# A nanobody interface with the BUD32 subunit of KEOPS

The target is BUD32 from Hypocreales fungi, a kinase-family subunit of the EKC/KEOPS complex; the sequence used may cover only one domain. The site combines its N-terminal loop, a short helix and the adjoining strands.

Target sequence: MADNSVEYPNVEYPGGFGIHDVIGYGNSSLLVLDSRTLETVTAIKKPLDANGALHVDRERQIYERFARQGGHGGLLKYYGTVENGIRLEYAARHDLDTPDVIEQPLHVRRRWIMQIAVALCFIHGAGVIHGDLRRANILVDDKLHAKVADFAGSSLDLSPLLIESPAFNPYYTPLSTKGDIYAFDQI

Starting nanobody sequence: QVQLVESGGGLVQPGGSLRLSCVDSRSISNDFVHNWYRQAPGKERELVAALLGGGYVAYADSVKGRFTISRDNAKNTVYLQMRDLKPEDTAVYYCNLGREFNGRDGPWGQGTQVTVSS

This is the structural model for those sequences.
């Protein structure tokens, strides 16, 4: 399909937000920064279409599962739903592929590896398989703590993944936590 | 390494038009998010237009209705068609690829200067 022949629909923002609030976007979803609704800065992830709604709903279910399991510091804090989206902690230092982040001292980077491993144990114990564990999905907060993020394609209770990732399962073996372990070793 | 090259800027009178081009050395597809930013002297870089991988667009309020973003995958090129240009549109214009959902902006090239003056 030729893109130069397509009339593109405009992004629909969460109520009260506009383009100046946008801090990220993917194929089917939008991320906006909210510095106004709570005492802390948060991010709202909003679906743009039905496919995005499926992914955001999967991610919502997973964060609610994490909350029922007691939560974990190696995950973004979940603040609940906002319209058809979800509200999450904002990780101000971005991901492990960010130049400022990858240039941190060795002892900090070693600490991140441990933090990711501990978080992954919690994730798996909660019945979740990440399915796309890679540096771009490891965020760093303003205290230089690593957080595993982006569960939009993840499996809950062995449901099918909503994403294909070579990092997770290059040999297309049956779905299991081993795919996340393989991906973790690549980090 | 991604190499993005902006072109098409220049000097134009108010009310005029320009079409900016952003050529990506890699193949372009609907899976990539392409942004146009601009930076006027002494001001922060601001998002002007974005074409999301899912086929949605976002425009700054100051350019909505006047600017149109599009892409041509056969030419590995993303365009910003600017019409009814105003002096306040004067800036260096940059393109970049949208990164992951986490809101990180990619590396910046040298950009292309647009000057709107009578």
């Amino acid at each position: 399909m030729a893109d130069n022949s397509v009339e593109y629909p405009n992004v629909e923002y969460p109520g009260g937000f506009g383009i100046h609030d946008v801090i990220g976007y993917g194929n089917s979803s939008l991320l906006v920064l909210d510095s106004r609704t709570l005492e802390t800065v948060t991010a709202i992830k909003k679906p743009l279409d039905a496919n995005g709604a499926l992914h955001v709903d999967r991610e919502r279910q997973i964060y609610e599962r994490f909350a029922r399991q007691g939560g974990h510091g190696g995950l973004l804090k979940y603040y609940g739903t906002v319209e058809n989206g979800i509200r999450l902690e904002y990780a101000a230092r971005h991901d492990l592929d960010t130049p400022d982040v990858i240039e941190q001292p060795l002892h900090v980077r070693r600490r991140w590896i441990m933090q990711i491993a501990v978080a992954l144990c919690f994730i798996h114990g909660a019945g979740v398989i990440h399915g796309d564990l890679r540096r771009a999905n490891i965020l760093v907060d303003d205290k230089l703590h690593a957080k595993v993020a982006d569960f939009a394609g993840s499996s809950l209770d062995l449901s099918p993944l909503l994403i294909e990732s070579p990092a997770f399962n290059p040999y297309y073996t049956p779905l299991s936590t081993k795919g996340d372990i393989y991906a973790f070793d690549q980090i | 390494q991604v190499q993005l090259v902006e072109s098409g800027g220049g000097l134009v009178q108010p009310g005029g038009s320009l079409r900016l081009s952003c050529v990506d050395s890699r193949s372009i597809s609907n899976d990539f998010v392409h942004n146009w930013y601009r930076q006027a002297p002494g001001k922060e870089r601001e998002l002007v237009a974005a074409l999301l991988g899912g086929g949605y667009v976002a425009y700054a309020d100051s350019v909505k209705g006047r600017f149109t973003i599009s892409r041509d995958n056969a030419k590995n090129t993303v365009y910003l068609q600017m019409r009814d240009l105003k002096p306040e549109d004067t800036a260096v214009y940059y393109c970049n690829l949208g990164r992951e959902f986490n809101g990180r902006d990619g590396p910046w090239g040298q950009g292309t200067q647009v000057t709107v003056s009578s």

All structures here are predicted, and every binding outcome is computed from them rather than measured. Numbering is sequential along each chain, not by an antibody scheme. Residues belong to the nanobody unless marked as the target's.

In the starting design, CDR2 runs alongside target residues 8 to 11, while all three CDRs gather around target Tyr25. Each mutant is compared with the parent, the best design so far.

## The loops around target Tyr25

L52V/A58Y/R104K alters Leu52, which packs on target Val11 and Tyr25; Ala58, on target Val11 and Ile19; and the peripheral Arg104. Predicted binding is far weaker, with no reliable pose. Valine may fall short of the target or tyrosine may crowd it.

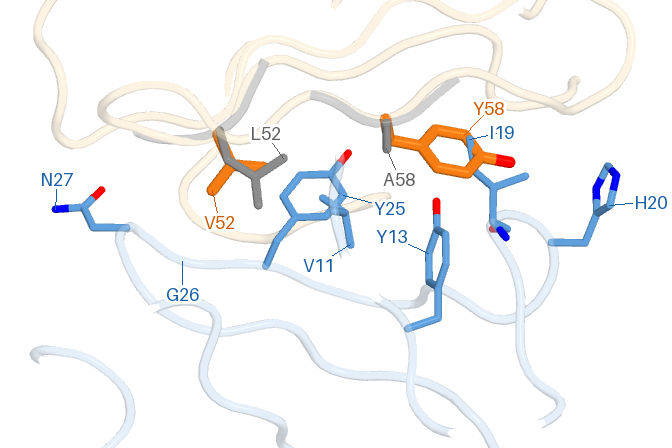
L52V and A58Y, overlaid on the parent's pose near target Val11, Ile19 and Tyr25, with old side chains gray, new ones orange and target residues blue. In every panel, a dashed line is a polar contact in that particular model; the text goes by what most predictions agree on, which may be fewer bonds.

In D31H/V57H/F101Y, Asp31 only grazes target Asn27. Val57 packs on target Tyr8 and Asn10 and pairs its backbone with target Pro9 and Val11, while Phe101 touches target Tyr25, Leu31 and Lys45. The mutant comes out far behind in the prediction and finds no dependable pose. Histidine may be too bulky beside the paired backbones.

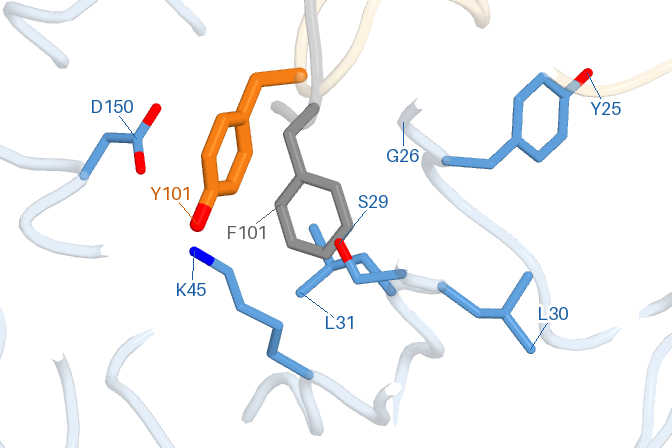
F101Y, overlaid on the parent's pose near target Tyr25, Leu31 and Lys45.

D31G/F101P/N102G revisits Asp31 and Phe101 and removes Asn102, which hydrogen-bonds to target Asp95. Predicted binding is about the same, so the parent stays. The pose shifts: Gly31's backbone bonds to target Tyr25, Pro101 rests on target Val22, and Gly102 makes no lasting contact. The original CDR3 contacts appear replaceable.

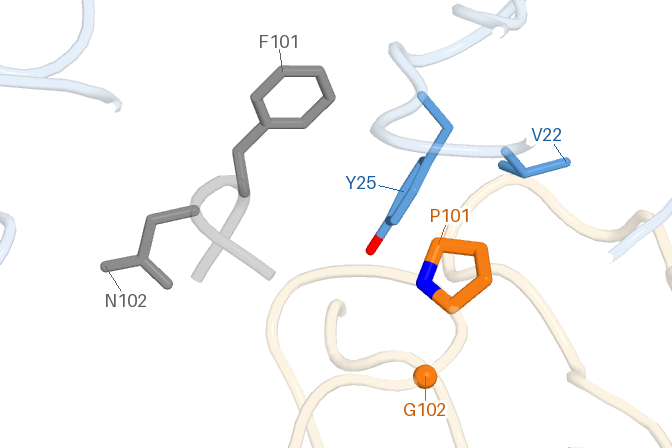
F101P and N102G near target Val22 and Tyr25, with the parent overlaid on the new pose.

## CDR2 along the target's N-terminal loop

L51I/Y59V changes Leu51, which lies on target Tyr8, and Tyr59, which brushes target Asn10 and Ile19. The score is essentially level, and neither change is kept. Ile51 still packs on target Tyr8 and Val59 remains marginal, suggesting that little is traded.

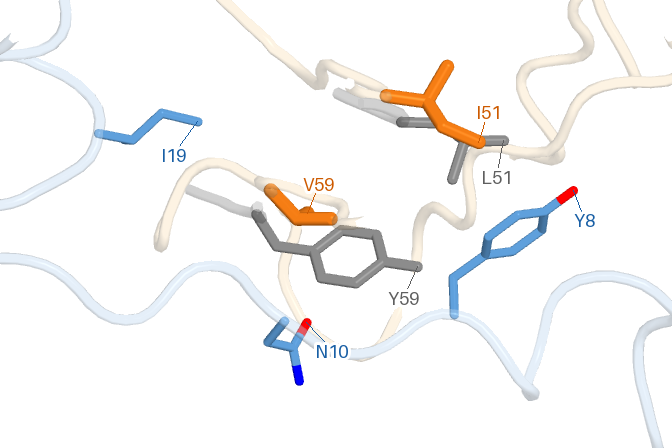
L51I and Y59V beside target Tyr8, Asn10 and Ile19.

V57A/Y59N/F101V trims Val57 beside target Tyr8 and Asn10, the loosely engaged Tyr59, and Phe101 on target Tyr25. The combination is predicted to strengthen binding and becomes the parent. In a shifted pose, Ala57 keeps the backbone pairing, Asn59 hydrogen-bonds to target Asn10 and, through its backbone, Tyr13, and Val101 packs on target Val22. New bonds also join Gly53 to target Tyr25, Tyr56 to target Asp49 and Ile69 to target Tyr8. Smaller side chains may let the nanobody settle more closely.

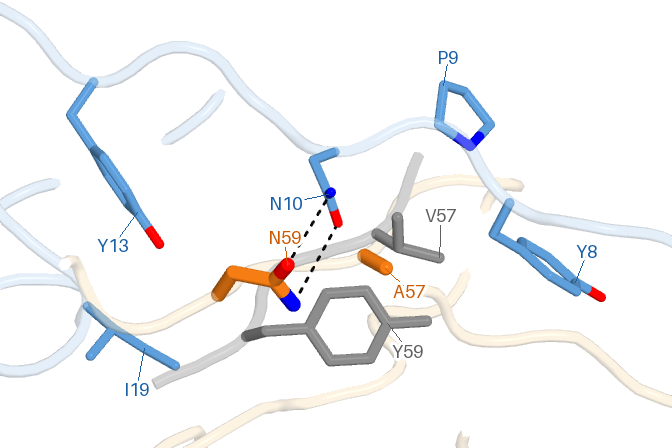
V57A and Y59N near target Pro9, Asn10 and Tyr13.

G54N/A57T adds polar side chains at Gly54, which scarcely reaches target Tyr25, and Ala57, which binds through its backbone alone. This mutant comes out ahead in the prediction and is carried forward. Asn54 packs on target Tyr25 and Asn27 and bonds to the backbone of target Gly26. Thr57 keeps the pairing, touches target Asn10 and bonds to the backbone of target Tyr8. Either may help by satisfying exposed backbone groups.

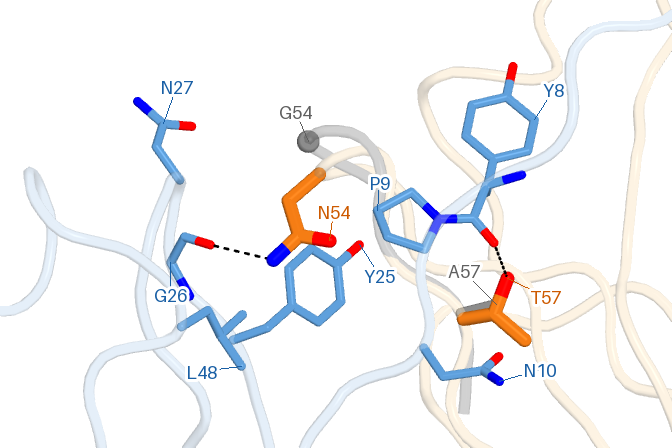
G54N and A57T among target Tyr8, Asn10, Tyr25, Gly26 and Asn27.

## The CDR2 turn and its neighbors

N54P/Y56H/V101I replaces Asn54 at target residues 25 to 27, Val101 on target Val22, and Tyr56, which packs on target Pro9, Val11 and Leu48 and bonds to target Asp49. Predicted binding is much weaker. Pro54 touches only target Asn27, His56 keeps the packing without the bond, and Ile101 moves to target Ile19. Lost hydrogen bonds are a plausible cause.

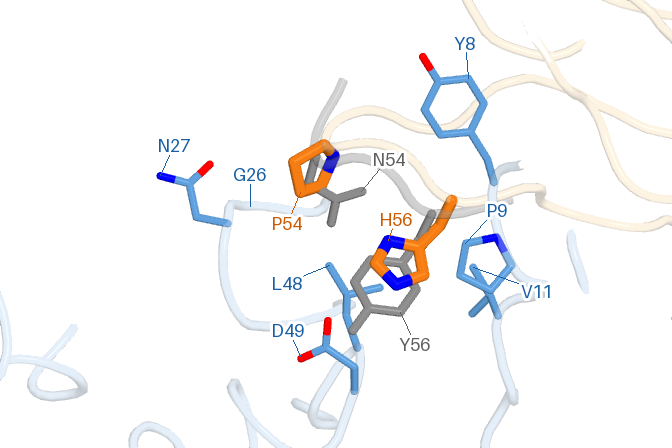
N54P and Y56H near target Pro9, Gly26, Asn27 and Asp49.

Y56H/N59R changes the same tyrosine along with Asn59, the partner of target Asn10 and Tyr13. The mutant is inferior by the score. Arg59 preserves those bonds and Thr57 rearranges its own, but His56 again misses target Asp49, probably because it is shorter than tyrosine.

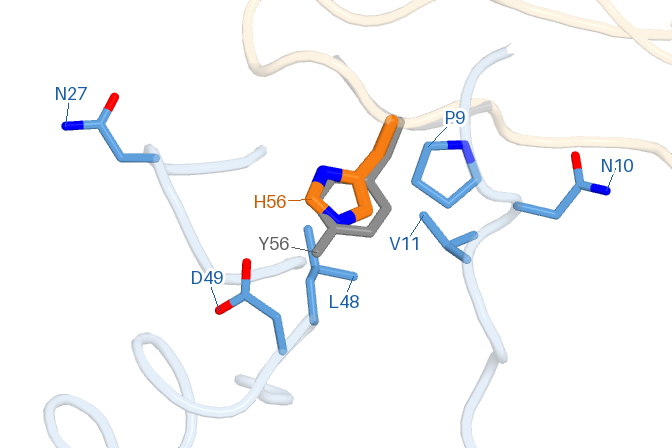
Y56H beside target Pro9, Val11, Leu48 and Asp49.

V33F/G55R/Y56H combines that tyrosine change with larger residues for Val33, on target Tyr25, and Gly55, which skims target Tyr8 and Pro9. It is predicted to weaken binding greatly. Arg55 forms a salt bridge with target Asp49, and Phe33 and His56 contact target Tyr25. However, Gly53 and Asn54 lose their bonds to target Tyr25 and Gly26, suggesting a displaced turn.

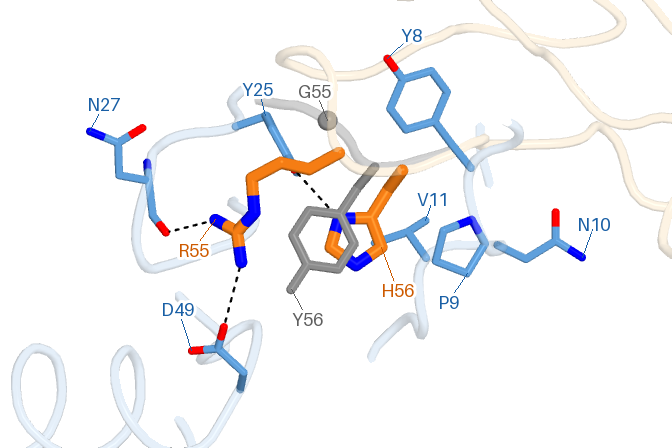
G55R and Y56H near target Tyr25, Asn27 and Asp49.

V33M/A50F enlarges Val33 at target Tyr25 and Ala50, which hardly meets target Ile19. Predicted binding is little changed, and the parent stands. Met33 stays on target Tyr25 and Phe50 reaches target Ile19 and Val22. Lost hydrogen bonds at Thr57 and Asn59 may offset the added packing.

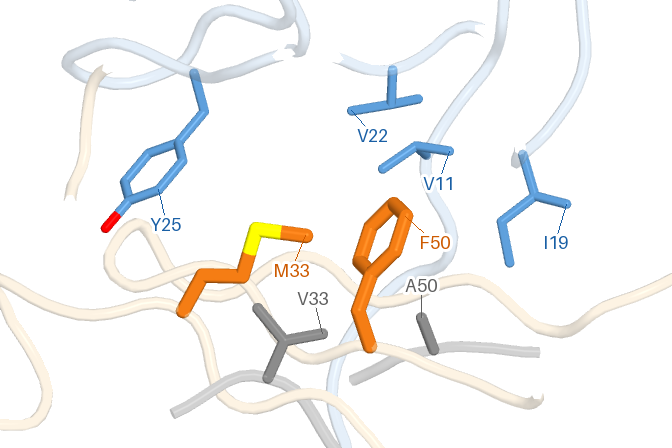
V33M and A50F near target Ile19, Val22 and Tyr25.

L51H/G55I alters Leu51 on target Tyr8 and the barely engaged Gly55. The mutant falls far behind in the prediction, without a credible pose. Histidine may suit the nonpolar contact poorly, or the turn may need glycine's flexibility.

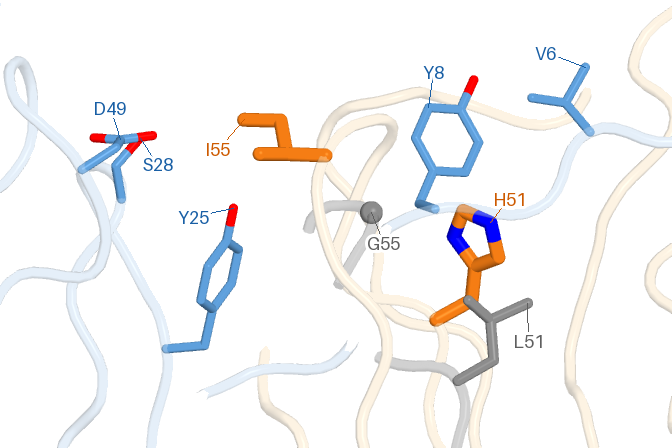
L51H and G55I near target Val6, Tyr8 and Asp49.

## Side chains along the CDR2 strands

L52I/A58P changes Leu52, on target Tyr25, and Ala58, on target Ile19. Predicted binding is far weaker, and the pose is uncertain. Proline could distort the strand beside the backbone pairing, while isoleucine's branching may fit less well than leucine's.

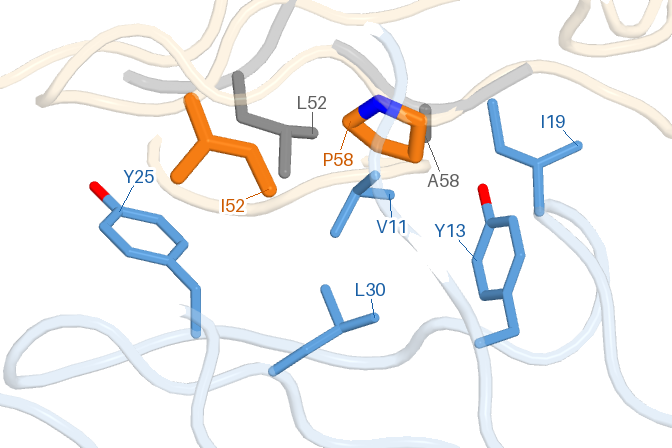
L52I and A58P near target Val11, Ile19 and Tyr25.

Y56R/T57Y replaces Tyr56, the partner of target Asp49, and Thr57, which lies along target residues 8 to 11. The mutant is markedly inferior by the score, and no reliable pose emerges. Arginine gives up the ring that covers target Pro9, and tyrosine at 57 probably obstructs pairing.

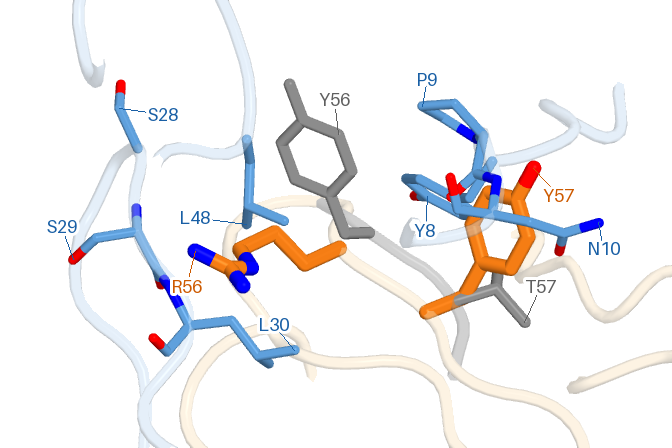
Y56R and T57Y, overlaid on the parent's pose near target Tyr8, Pro9, Asn10 and Leu48.

V33I/N54L/N59V changes Val33 on target Tyr25 and the asparagines that bond to target Gly26 and Asn10. Predicted binding weakens sharply. Ile33 loses steady contact and Leu54 merely brushes target Tyr25, although Val59 packs on target Asn10 and retains the backbone bond to target Tyr13. The loosened grip on target Tyr25 is a likely contributor.

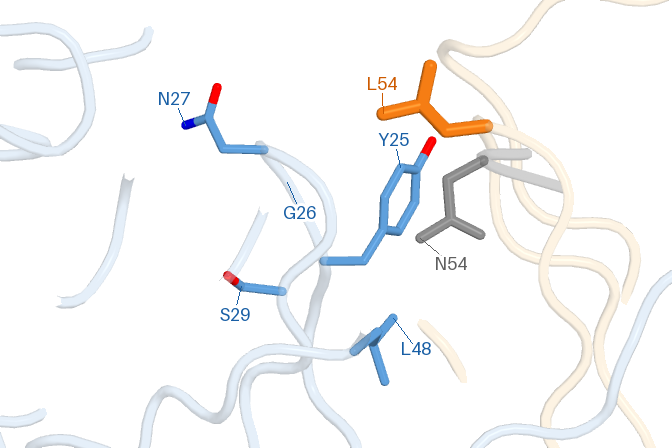
N54L beside target Tyr25, Gly26 and Asn27.

L52F/Y56R/N59D alters the side chains facing target Tyr25, Asp49 and Asn10, respectively. It comes out well behind in the prediction, with no trustworthy pose. Phenylalanine may crowd target Tyr25, but Y56R also appeared in an earlier mutant that lost its pose.

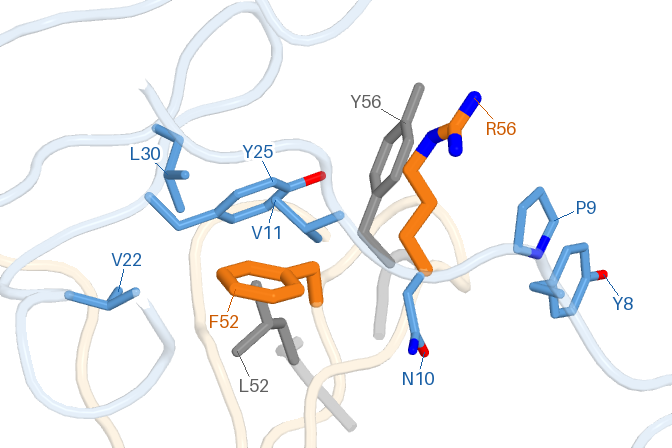
L52F and Y56R near target Pro9, Val11 and Tyr25.

L52I/T57S/V101T makes modest changes to Leu52 on target Tyr25, Thr57 beside target Asn10 and Val101 on target Val22. Predicted binding is much weaker, and no pose is well supported. Since alanine is tolerated at 57, serine's small size seems an unlikely cause; the shape at 52 or polarity at 101 may matter more.

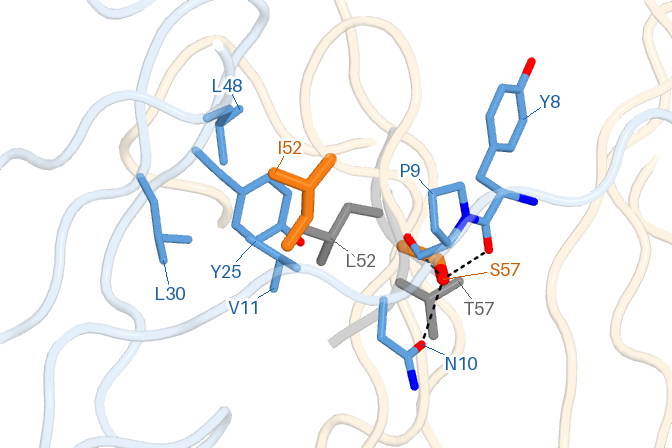
L52I and T57S near target Tyr8, Asn10 and Tyr25.

N54G/T57I removes the side-chain bonds from Asn54 and Thr57 to the backbone of target Gly26 and Tyr8. The mutant is far inferior by the score and lacks a dependable pose. It differs from the earlier V57A/Y59N/F101V parent only by isoleucine in place of Ala57, which suggests that isoleucine is too large here.

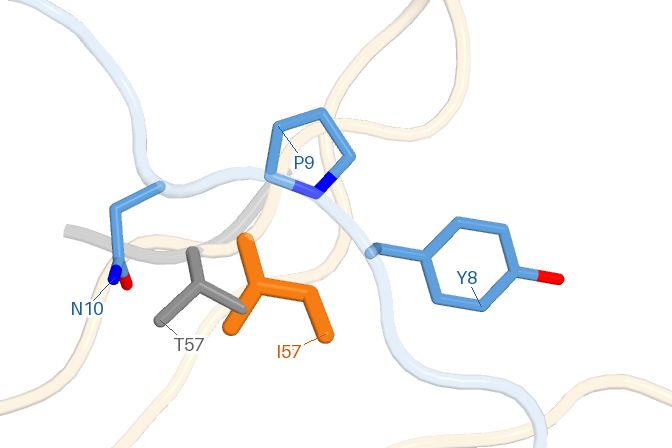
T57I beside target Tyr8, Pro9 and Asn10.

T57A/N59Y replaces Thr57 and Asn59, whose side chains bond to target Tyr8 and Asn10. Predicted binding is stronger, and both changes are kept. Ala57 preserves the pairing, Tyr59 packs on target Asn10 with its backbone still bonded to target Tyr13, and Ala58 regains target Val11. Better packing may outweigh the lost bonds, including those from framework Thr68 and Ile69, and the new proximity of Asp72 to the like-charged target Asp3.

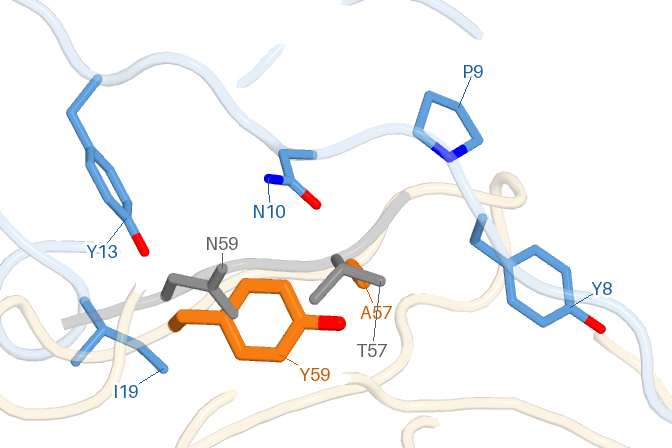
T57A and N59Y near target Pro9, Asn10 and Tyr13.

## What the target favors

This last mutant is the best overall, with a confidently modelled interface and far stronger predicted binding than the start. Its net changes are G54N/V57A/F101V.

Final nanobody sequence: QVQLVESGGGLVQPGGSLRLSCVDSRSISNDFVHNWYRQAPGKERELVAALLGNGYAAYADSVKGRFTISRDNAKNTVYLQMRDLKPEDTAVYYCNLGREVNGRDGPWGQGTQVTVSS

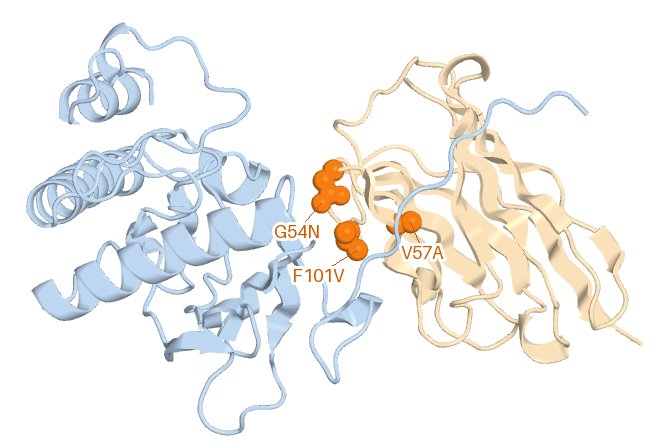
The final complex, with the target pale blue, the nanobody pale orange and side chains that differ from the start as orange spheres.

The predictions favor an interface carried by CDR2. Position 57 pairs its backbone with target Pro9 and Val11 and suits a compact residue such as alanine or threonine. Around it, Tyr56 covers target Pro9 and Leu48 and bonds to target Asp49, Ala58 fits against target Val11 and Ile19, and Tyr59 lies on target Asn10. Aliphatic Leu51 meets target Tyr8, and the framework extends along the target's N-terminus, with Arg19 forming a salt bridge to target Asp3.

At target Tyr25, the favored arrangement is nonpolar packing from Val33 and Leu52, with Gly53 and Asn54 supplying hydrogen bonds to that residue and target Gly26. CDR3 contributes only a small nonpolar contact, from Val101 to target Val22.

The predictions argue against bulk at 57 and against replacing Leu52, Gly55, Tyr56 or Ala58, although those replacements were tested only alongside other changes. Added contacts, even a salt bridge, bring no predicted gain in the mutants where the CDR2 turn loses its hydrogen bonds.